Designing an antibody against a DUF3240 domain-containing protein

How does an antibody grip a surface where opposite charges crowd around a few nonpolar side chains? This largely helical site on the DUF3240 domain-containing protein of Sedimenticola selenatireducens mixes lysines and acidic residues with leucine, alanine and methionine. Covering nonpolar groups is generally favorable, but taking water from a charge is costly unless a partner replaces it.

Target sequence: MGQYNIKVKNVKMKILTILIHSEAQQALLDKIRSLKEVNGFTFSHAEGHGTHVEDNDFLAARDKVVGHSARLRVDMLLDNLACEKVIAMLKESKGPLKGHTVFWVTATETSGHI

Starting antibody Fv: VH: EVQLQESGAELMKPGASVKISCKATGYSITDYLMEWIKQRPGHSLEWIGEISPRYGKEYYNEKVKGKVTFTADASSNTAYMQLSSLTSEDSAVYYCARGFFALDYWGQGTTLTVSS VL: DIELTQSPATLSVTPGDSVSLSCRASQSVVDFLHWYQQKSHESPRLLIKYADDSVSGIPSRFSGSGSGTDFTLSINSVETEDFGVYFCQQSFGSTKTFGGGTKLDIK

A model of the two together, with the target as the first chain:
């Protein structure tokens, strides 16, 4: 029988998911491609529907007219430090990413390449 | 108010090792990376590397591999840099600085002199 | 490594002049370019982050511009307290690098 491993402490990889306005795609891509800690990312197209928010001066006029917004969803598989660095970058972002970017982090049980 | 306080000046002999400390006040060192920068007299700033005190992960400039070791102690809110096998090329001022990308707070610098 | 080339190496000015300092990167750093001032016998001080973002406590006469490979730090109406060395620094990749510096001599 092999060794026991009863001291597992952490989730090794995480999924960082980001939602942005479609117009912010190039700004996000330029920044993410610069980070060597990001080995890859996946884009999906999405619709953003109502949030519990007051009038937001940054909400585009077209979004107010149609009642939802065109969004890009970005998923990245990252270790803990890489995830922290990307989040820090997003929080210090300016232009189309500022005030219009939502993110969340999902723990994974297992990840890898086949 | 954020402040980084480095240990005092060091006069060392070639071949020795030295450990420079950087004590943070006003924030937890686990919230940021700690960066280390070298400046020899008449030279520009040279990035040595960084440590994540939260995750214990370190990255070193390739030019200093095997020379430098970073550690951090969250309970004392202090980061450390150890330089080994000192030569006159290691005589410089060493700064700690905090940040992920921009370095918004810097230590006062630690002058290291390695006598020839 | 991404090399940063600063020019000129030295710039002599009279107080009241406006100046521009150049930083050129060997490859695009997008806007991951930051500027620092180092006065004699002091540690560097962050002046501008992310090419053109102001930093709290820094006089408004300091401003930055550029993206990609070409960046400029501008000082509008230089004051005697501004003398020192100015460094650009990129944080685009895992390895951070600094430029060689521009020395601003007053007078």
């Amino acid at each position: 029988m092999g060794q026991y491993n009863i001291k597992v402490k952490n989730v090794k990889m995480k999924i960082l998911t980001i939602l942005i306005h479609s117009e912010a795609q190039q700004a996000l891509l330029d920044k993410i491609r610069s980070l060597k800690e990001v080995n890859g990312f996946t884009f999906s197209h999405a619709e953003g529907h109502g949030t519990h928010v007051e009038d937001n001066d940054f909400l585009a006029a077209r979004d107010k007219v149609v009642g939802h917004s065109a969004r890009l969803r970005v998923d990245m598989l990252l270790d803990n430090l890489a995830c922290e660095k990307v989040i820090a970058m997003l929080k210090e972002s300016k232009g189309p990413l500022k005030g219009h970017t939502v993110f969340w982090v999902t723990a994974t049980e297992t990840s890898g390449h086949i | 108010e954020v402040q980084l306080q480095e240990s005092g000046a060091e006069l060392m002999k070639p071949g020795a090792s030295v450990k420079i400390s950087c004590k943070a006040t006003g924030y937890s060192i686990t919230d940021y990376l700690m960066e280390w920068i070298k400046q020899r007299p008449g030279h520009s700033l040279e990035w040595i590397g960084e440590i994540s005190p939260r995750y214990g992960k370190e990255y070193y400039n390739e030019k200093v591999k095997g020379k430098v070791t970073f550690t951090a102690d969250a309970s004392s809110n202090t980061a450390y840099m150890q330089l080994s096998s000192l030569t006159s090329e290691d005589s410089a001022v060493y700064y700690c600085a905090r940040g992920f990308f921009a370095l918004d707070y810097w230590g006062q610098g630690t002058t290291l002199t390695v006598s020839s | 490594d991404i090399e940063l080339t600063q020019s000129p190496a030295t710039l002599s000015v009279t107080p009241g002049d406006s100046v521009s300092l150049s930083c050129r990167a060997s490859q695009s750093v997008v806007d991951f370019l930051h500027w620092y001032q180092q006065k004699s016998h002091e540690s560097p001080r962050l002046l501008i982050k992310y090419a053109d973002d102001s930093v709290s406590g820094i006089p408004s006469r300091f401003s930055g511009s550029g993206s990609g490979t070409d960046f400029t730090l501008s000082i509008n109406s230089v004051e005697t307290e501004d003398f020192g060395v100015y460094f650009c620094q990129q944080s685009f990749g895992s390895t951070k690098t600094f430029g060689g510096g521009t020395k601003l001599d007053i007078k």

Residues are numbered sequentially along each chain, not by an antibody scheme. All structures here are models, so every effect on binding is predicted rather than measured. Each step mutates the current lead, initially the starting Fv, and is compared with it.

1. Q: What does heavy-chain Y55H + light-chain V30W + light-chain S94Q do? A: It ranks far lower. Beforehand, heavy-chain Y55 in CDR-H2 rests against target N80, L81 and E84, light-chain V30 in CDR-L1 meets target D30, and light-chain S94 in CDR-L3 grazes target K36. The variant cannot be placed reliably, so contacts cannot say which mutation is responsible.

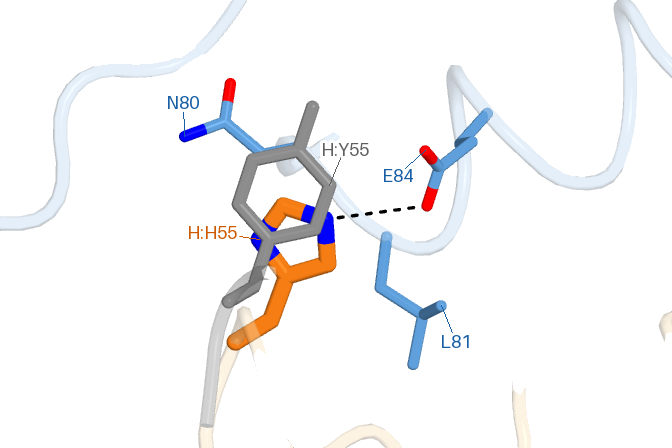
Heavy-chain Y55H is shown with the old side chain in gray, the new one in orange, and target N80, L81 and E84 in blue. Dashes in these pictures mark polar contacts in a single prediction; a bond that most other predictions lack is treated as absent in the text.

2. Q: How does light-chain F92W fare? A: Predicted binding is greatly reduced. The CDR-L3 phenylalanine lies against target S34. The larger tryptophan may not fit these particular surroundings, but without a dependable pose that remains a guess.

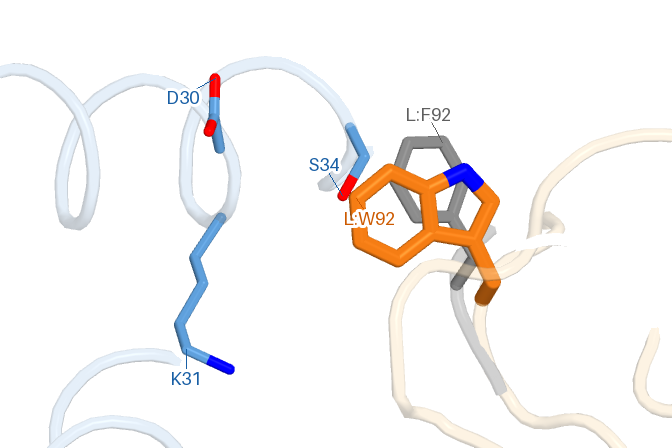
Light-chain F92W is shown with target D30, K31 and S34.

3. Q: What about heavy-chain F100P + heavy-chain F101Y + light-chain G93D? A: This is a predicted loss. In CDR-H3, F100 covers target E84, K85 and A88, and F101 covers target L35, K85 and M89; light-chain G93 has no stable contact. Proline removes a ring and constrains the backbone, which could matter, but the new pose is too uncertain to tell.

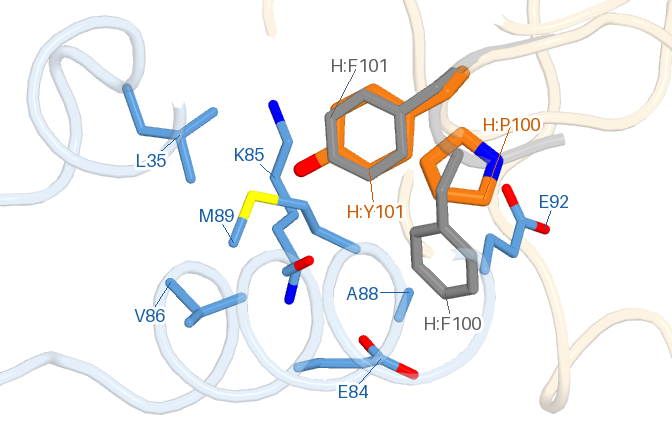
Heavy-chain F100P + F101Y is overlaid on the earlier design's pose, near target E84, K85, A88 and M89.

4. Q: What follows from heavy-chain K57S? A: Predicted binding is improved, and this becomes the current lead. The CDR-H2 lysine forms a salt bridge with target D79 and leans on target L81, whereas serine only brushes target N80 and L81. Among other shifts, target E84 trades a salt bridge with heavy-chain R54 for a hydrogen bond with heavy-chain S52. A shorter side chain may let the loop settle more favorably.

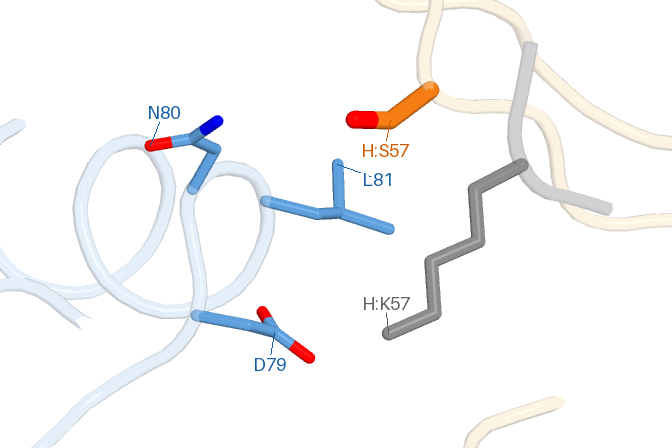
Heavy-chain K57S appears beside target D79, N80 and L81.

5. Q: How does heavy-chain L33F compare? A: It ranks lower. In CDR-H1, leucine touches target L81, while phenylalanine also reaches target E84 and K85. The broader contact does not explain the loss, a reminder that more packing need not mean a better design.

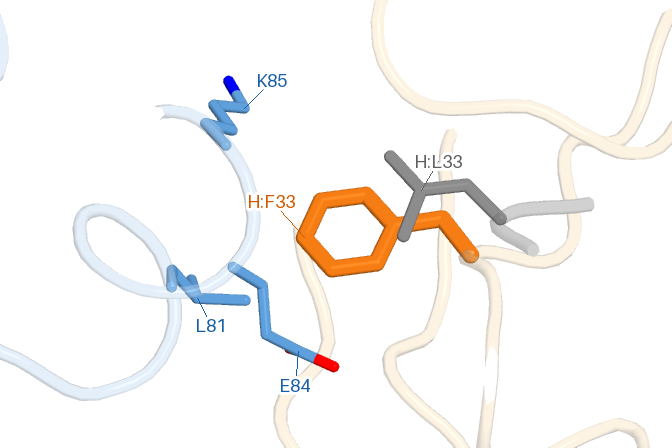
Heavy-chain L33F is drawn with target L81, E84 and K85.

6. Q: What comes of light-chain F32D + F92W? A: The pair brings a predicted gain and is carried forward. In CDR-L1, position 32 gives up packing against target S34 and L35, retaining only a slight touch on S34. Light-chain W92 adds target R33 to the phenylalanine's contacts with target S34 and K36. Given step 2, the smaller aspartate may make room for tryptophan, although heavy-chain K57S is now present too.

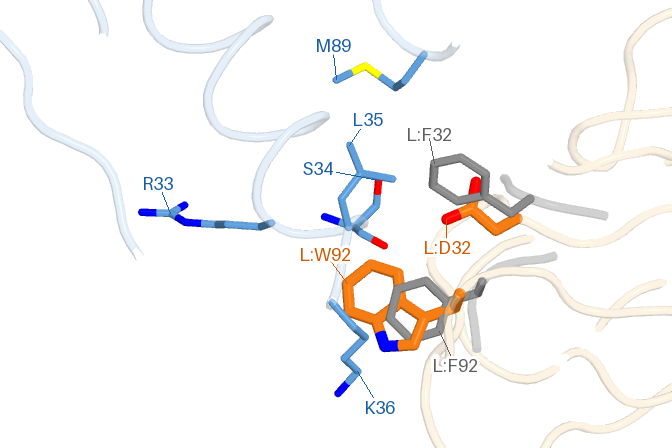
Light-chain F32D + F92W is shown near target R33, S34, L35 and K36.

7. Q: What is the effect of heavy-chain F100Y? A: Predicted binding is essentially unchanged, so the current lead stays. Tyrosine keeps the ring's contacts with target E84, K85 and A88 and adds a hydrogen bond to E84. That bond may only repay the cost of taking water from the polar groups.

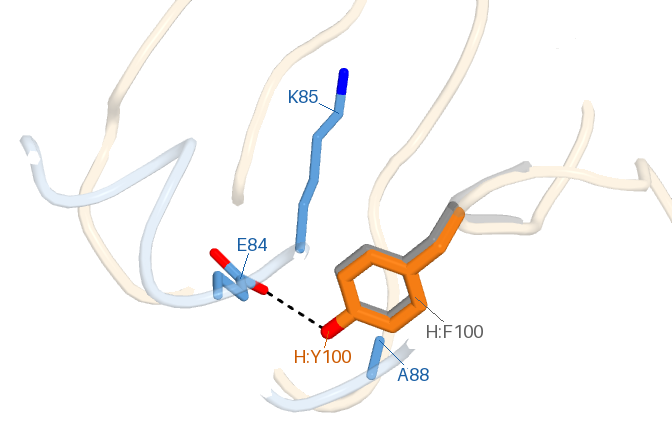
Heavy-chain F100Y appears with target E84, K85 and A88.

8. Q: Where does heavy-chain L33F + A102K land? A: It ranks higher and becomes the current lead. Heavy-chain F33 again spans target L81, E84 and K85. In CDR-H3, an alanine with no lasting contact gives way to a lysine that forms a salt bridge with target E92. Since L33F alone loses on an earlier lead, this charge pair is the likelier source of the gain, though it is not tested separately.

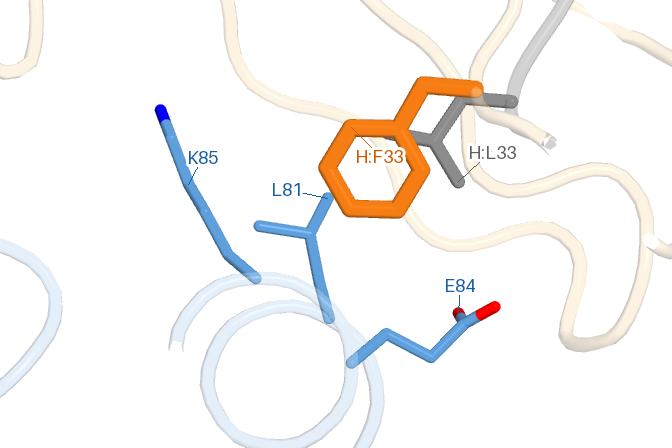
Heavy-chain L33F is shown beside target L81, E84 and K85.

9. Q: What happens with heavy-chain Y55L + Y59V + F101E? A: The predicted loss is large. Leucine preserves contact with target N80 and E84, but valine in CDR-H2 loses the tyrosine's packing against target E37 and L81. At heavy-chain 101, a ring on target K85, A88 and M89 becomes an acid that pairs with target K31 yet sits near target E92. Repulsion there may contribute, and the bridge from heavy-chain K102 to target E92 disappears.

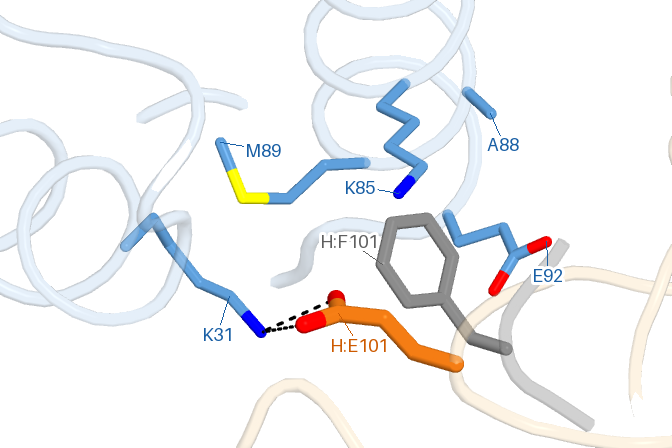
Heavy-chain F101E is drawn among target K31, K85, A88, M89 and E92.

10. Q: And heavy-chain Y55S + F101R? A: This ranks far lower. Serine exchanges ring packing for a hydrogen bond to target E84. Arginine hydrogen-bonds to target S34 and has a backbone hydrogen bond with target E92, but abandons target K85, A88 and M89. The pose shifts, breaking salt bridges from heavy-chain K102 to target E92 and from light-chain D32 to target K31. The new polar bonds seem a poor substitute.

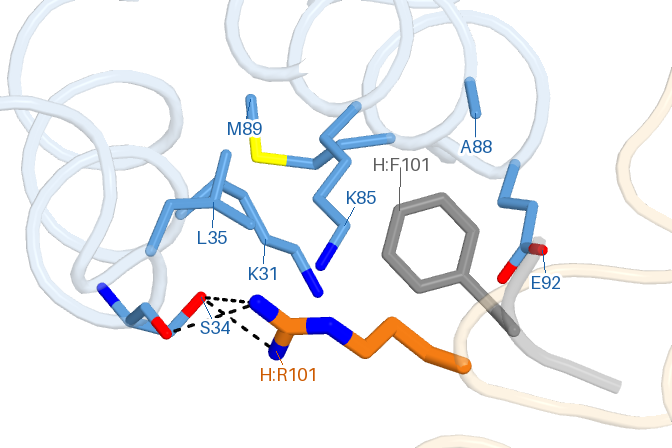
Heavy-chain F101R is shown with target S34, K85, A88, M89 and E92.

11. Q: How does heavy-chain G56N + heavy-chain F100Y + light-chain D31E fare? A: Predicted binding is improved, and all three mutations join the current lead. Heavy-chain 56 in CDR-H2 has no persistent target contact before or after. Heavy-chain Y100 stays on target A88 and adds packing and a hydrogen bond with target E84. In CDR-L1, the longer glutamate lies against target K94, which aspartate scarcely reaches. F100Y alone is neutral in step 7, and no single mutation can be credited here.

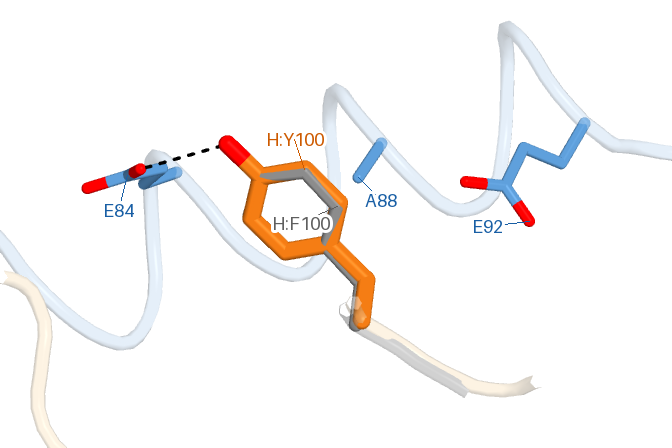
Heavy-chain F100Y appears near target E84, A88 and E92.

12. Q: What does heavy-chain F33L + Y100I + F101Y do? A: Predicted binding is reduced. Leucine and isoleucine both lose contact with target E84, including the hydrogen bond from heavy-chain Y100. Heavy-chain Y101 still covers target A88 and M89 and bonds to the backbone of target K85. A looser hold on E84 is one possible cause; placing a hydroxyl beside nonpolar residues is another.

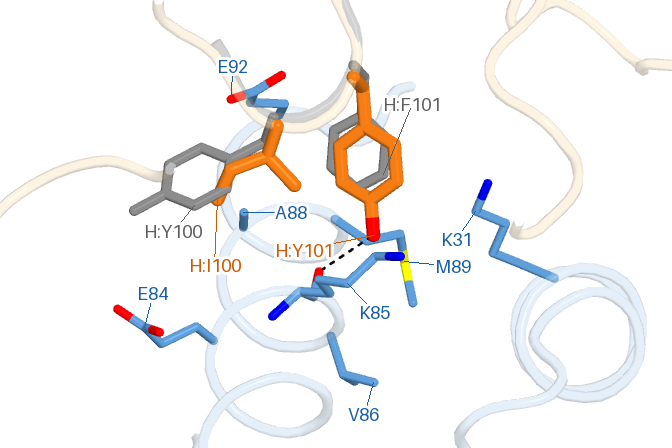
Heavy-chain Y100I + F101Y is drawn with target E84, K85, A88 and M89.

13. Q: What about heavy-chain Y55R + heavy-chain F101I + light-chain S94F? A: It ranks far lower. In the current lead, heavy-chain Y55 meets target N80, heavy-chain F101 covers target K85, A88 and M89, and light-chain S94 hydrogen-bonds to target E37 and the backbone of target K36. Phenylalanine has no hydroxyl for such bonds, but no trustworthy pose emerges to show what changes.

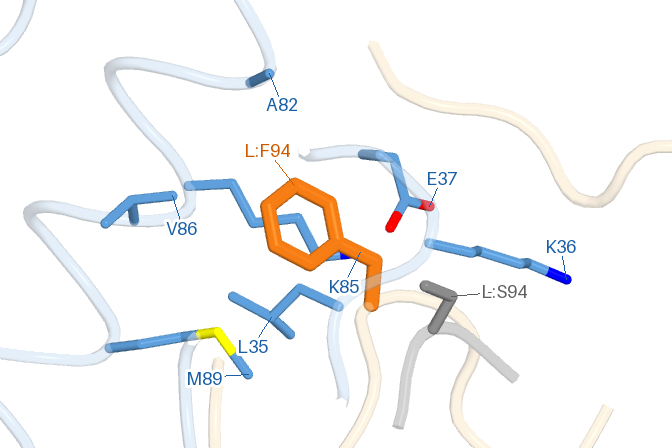
Light-chain S94F is shown near target L35, K36, E37 and K85.

14. Q: How does heavy-chain F33L + S57K compare? A: Restoring these starting residues gives a predicted loss. Lysine regains its salt bridge with target D79, but leucine only skims target L81 and K85, and heavy-chain S52 loses its hydrogen bond to target E84. This mirrors step 4 and suggests that the loop sits better with serine at 57.

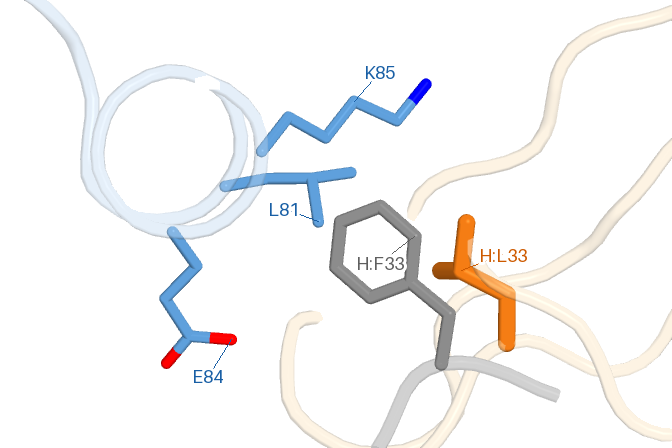
Heavy-chain F33L appears with target L81, E84 and K85.

15. Q: What follows from heavy-chain F101A + light-chain G93H? A: Predicted binding is sharply reduced. Alanine gives up the ring's contacts with target K85, A88 and M89 and just grazes target E92. Histidine in CDR-L3 packs against target S34, which glycine hardly touches. The missing ring is a plausible cause, though replacing a flexible glycine could also cost something.

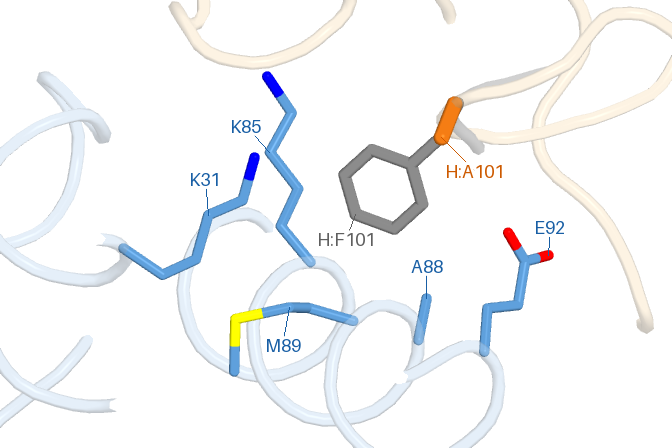
Heavy-chain F101A is drawn with target K31, K85, A88, M89 and E92.

16. Q: What comes of heavy-chain S57N + light-chain S94I? A: The result is a large predicted loss. Asparagine meets target L81 as serine does. Isoleucine rests on target K36 but forfeits the hydrogen bonds to that residue's backbone and to target E37. Heavy-chain Y59 also loses its packing, and light-chain D32 its salt bridge, so the small hydroxyl may help position nearby contacts.

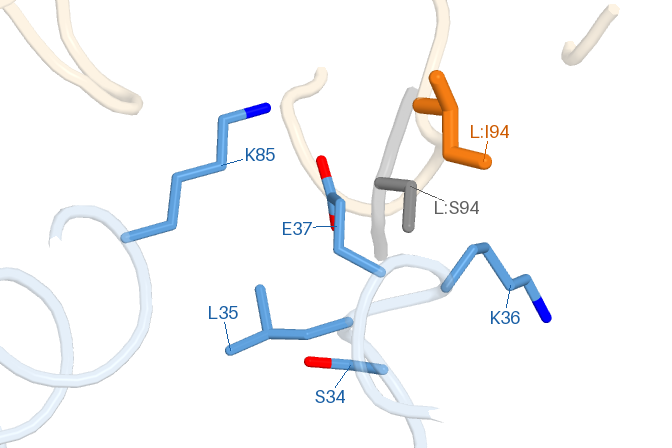
Light-chain S94I is shown beside target S34, L35, K36, E37 and K85.

The best design overall is the lead from step 11, which ranks far higher than the start. It carries heavy-chain L33F + G56N + K57S + F100Y + A102K and light-chain D31E + F32D + F92W, and its interface is modeled with confidence.

Final sequence: VH: EVQLQESGAELMKPGASVKISCKATGYSITDYFMEWIKQRPGHSLEWIGEISPRYNSEYYNEKVKGKVTFTADASSNTAYMQLSSLTSEDSAVYYCARGYFKLDYWGQGTTLTVSS VL: DIELTQSPATLSVTPGDSVSLSCRASQSVVEDLHWYQQKSHESPRLLIKYADDSVSGIPSRFSGSGSGTDFTLSINSVETEDFGVYFCQQSWGSTKTFGGGTKLDIK

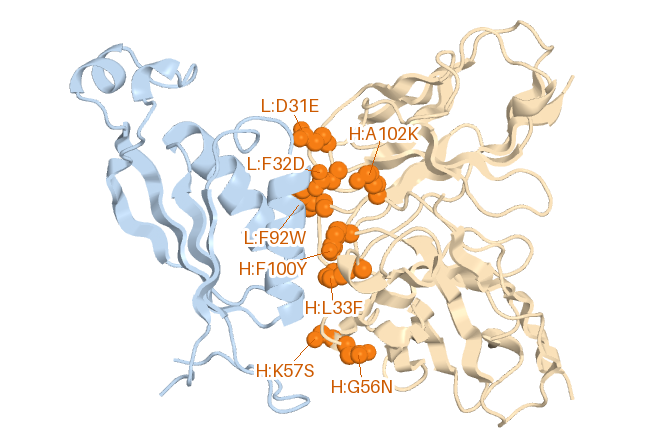
The whole final complex shows the target in pale blue, the binder in pale orange, and side chains that differ from the start as orange spheres.

The predictions favor an aromatic center: heavy-chain F101 over target K85, A88 and M89, supported by heavy-chain F33 and either phenylalanine or tyrosine at heavy-chain 100. Heavy-chain Y55 and Y59 extend the packing, and light-chain W92 covers target D30, K31 and S34 in the company of light-chain D32.

Around these rings, the favored design matches charges: heavy-chain K102 with target E92, heavy-chain E50 with target K85, light-chain D32 with target K31, and light-chain D52 and D53 with target K94. Small serines suit heavy-chain 57, beside target L81, and light-chain 94, which bonds to target K36 and E37.

The predictions discourage lysine at heavy-chain 57 and replacement of heavy-chain F101, heavy-chain Y55 or light-chain S94, although those three are only ever changed alongside other mutations. They also caution against adding bulk in isolation, since heavy-chain L33F and light-chain F92W each lose alone and gain only with a partner.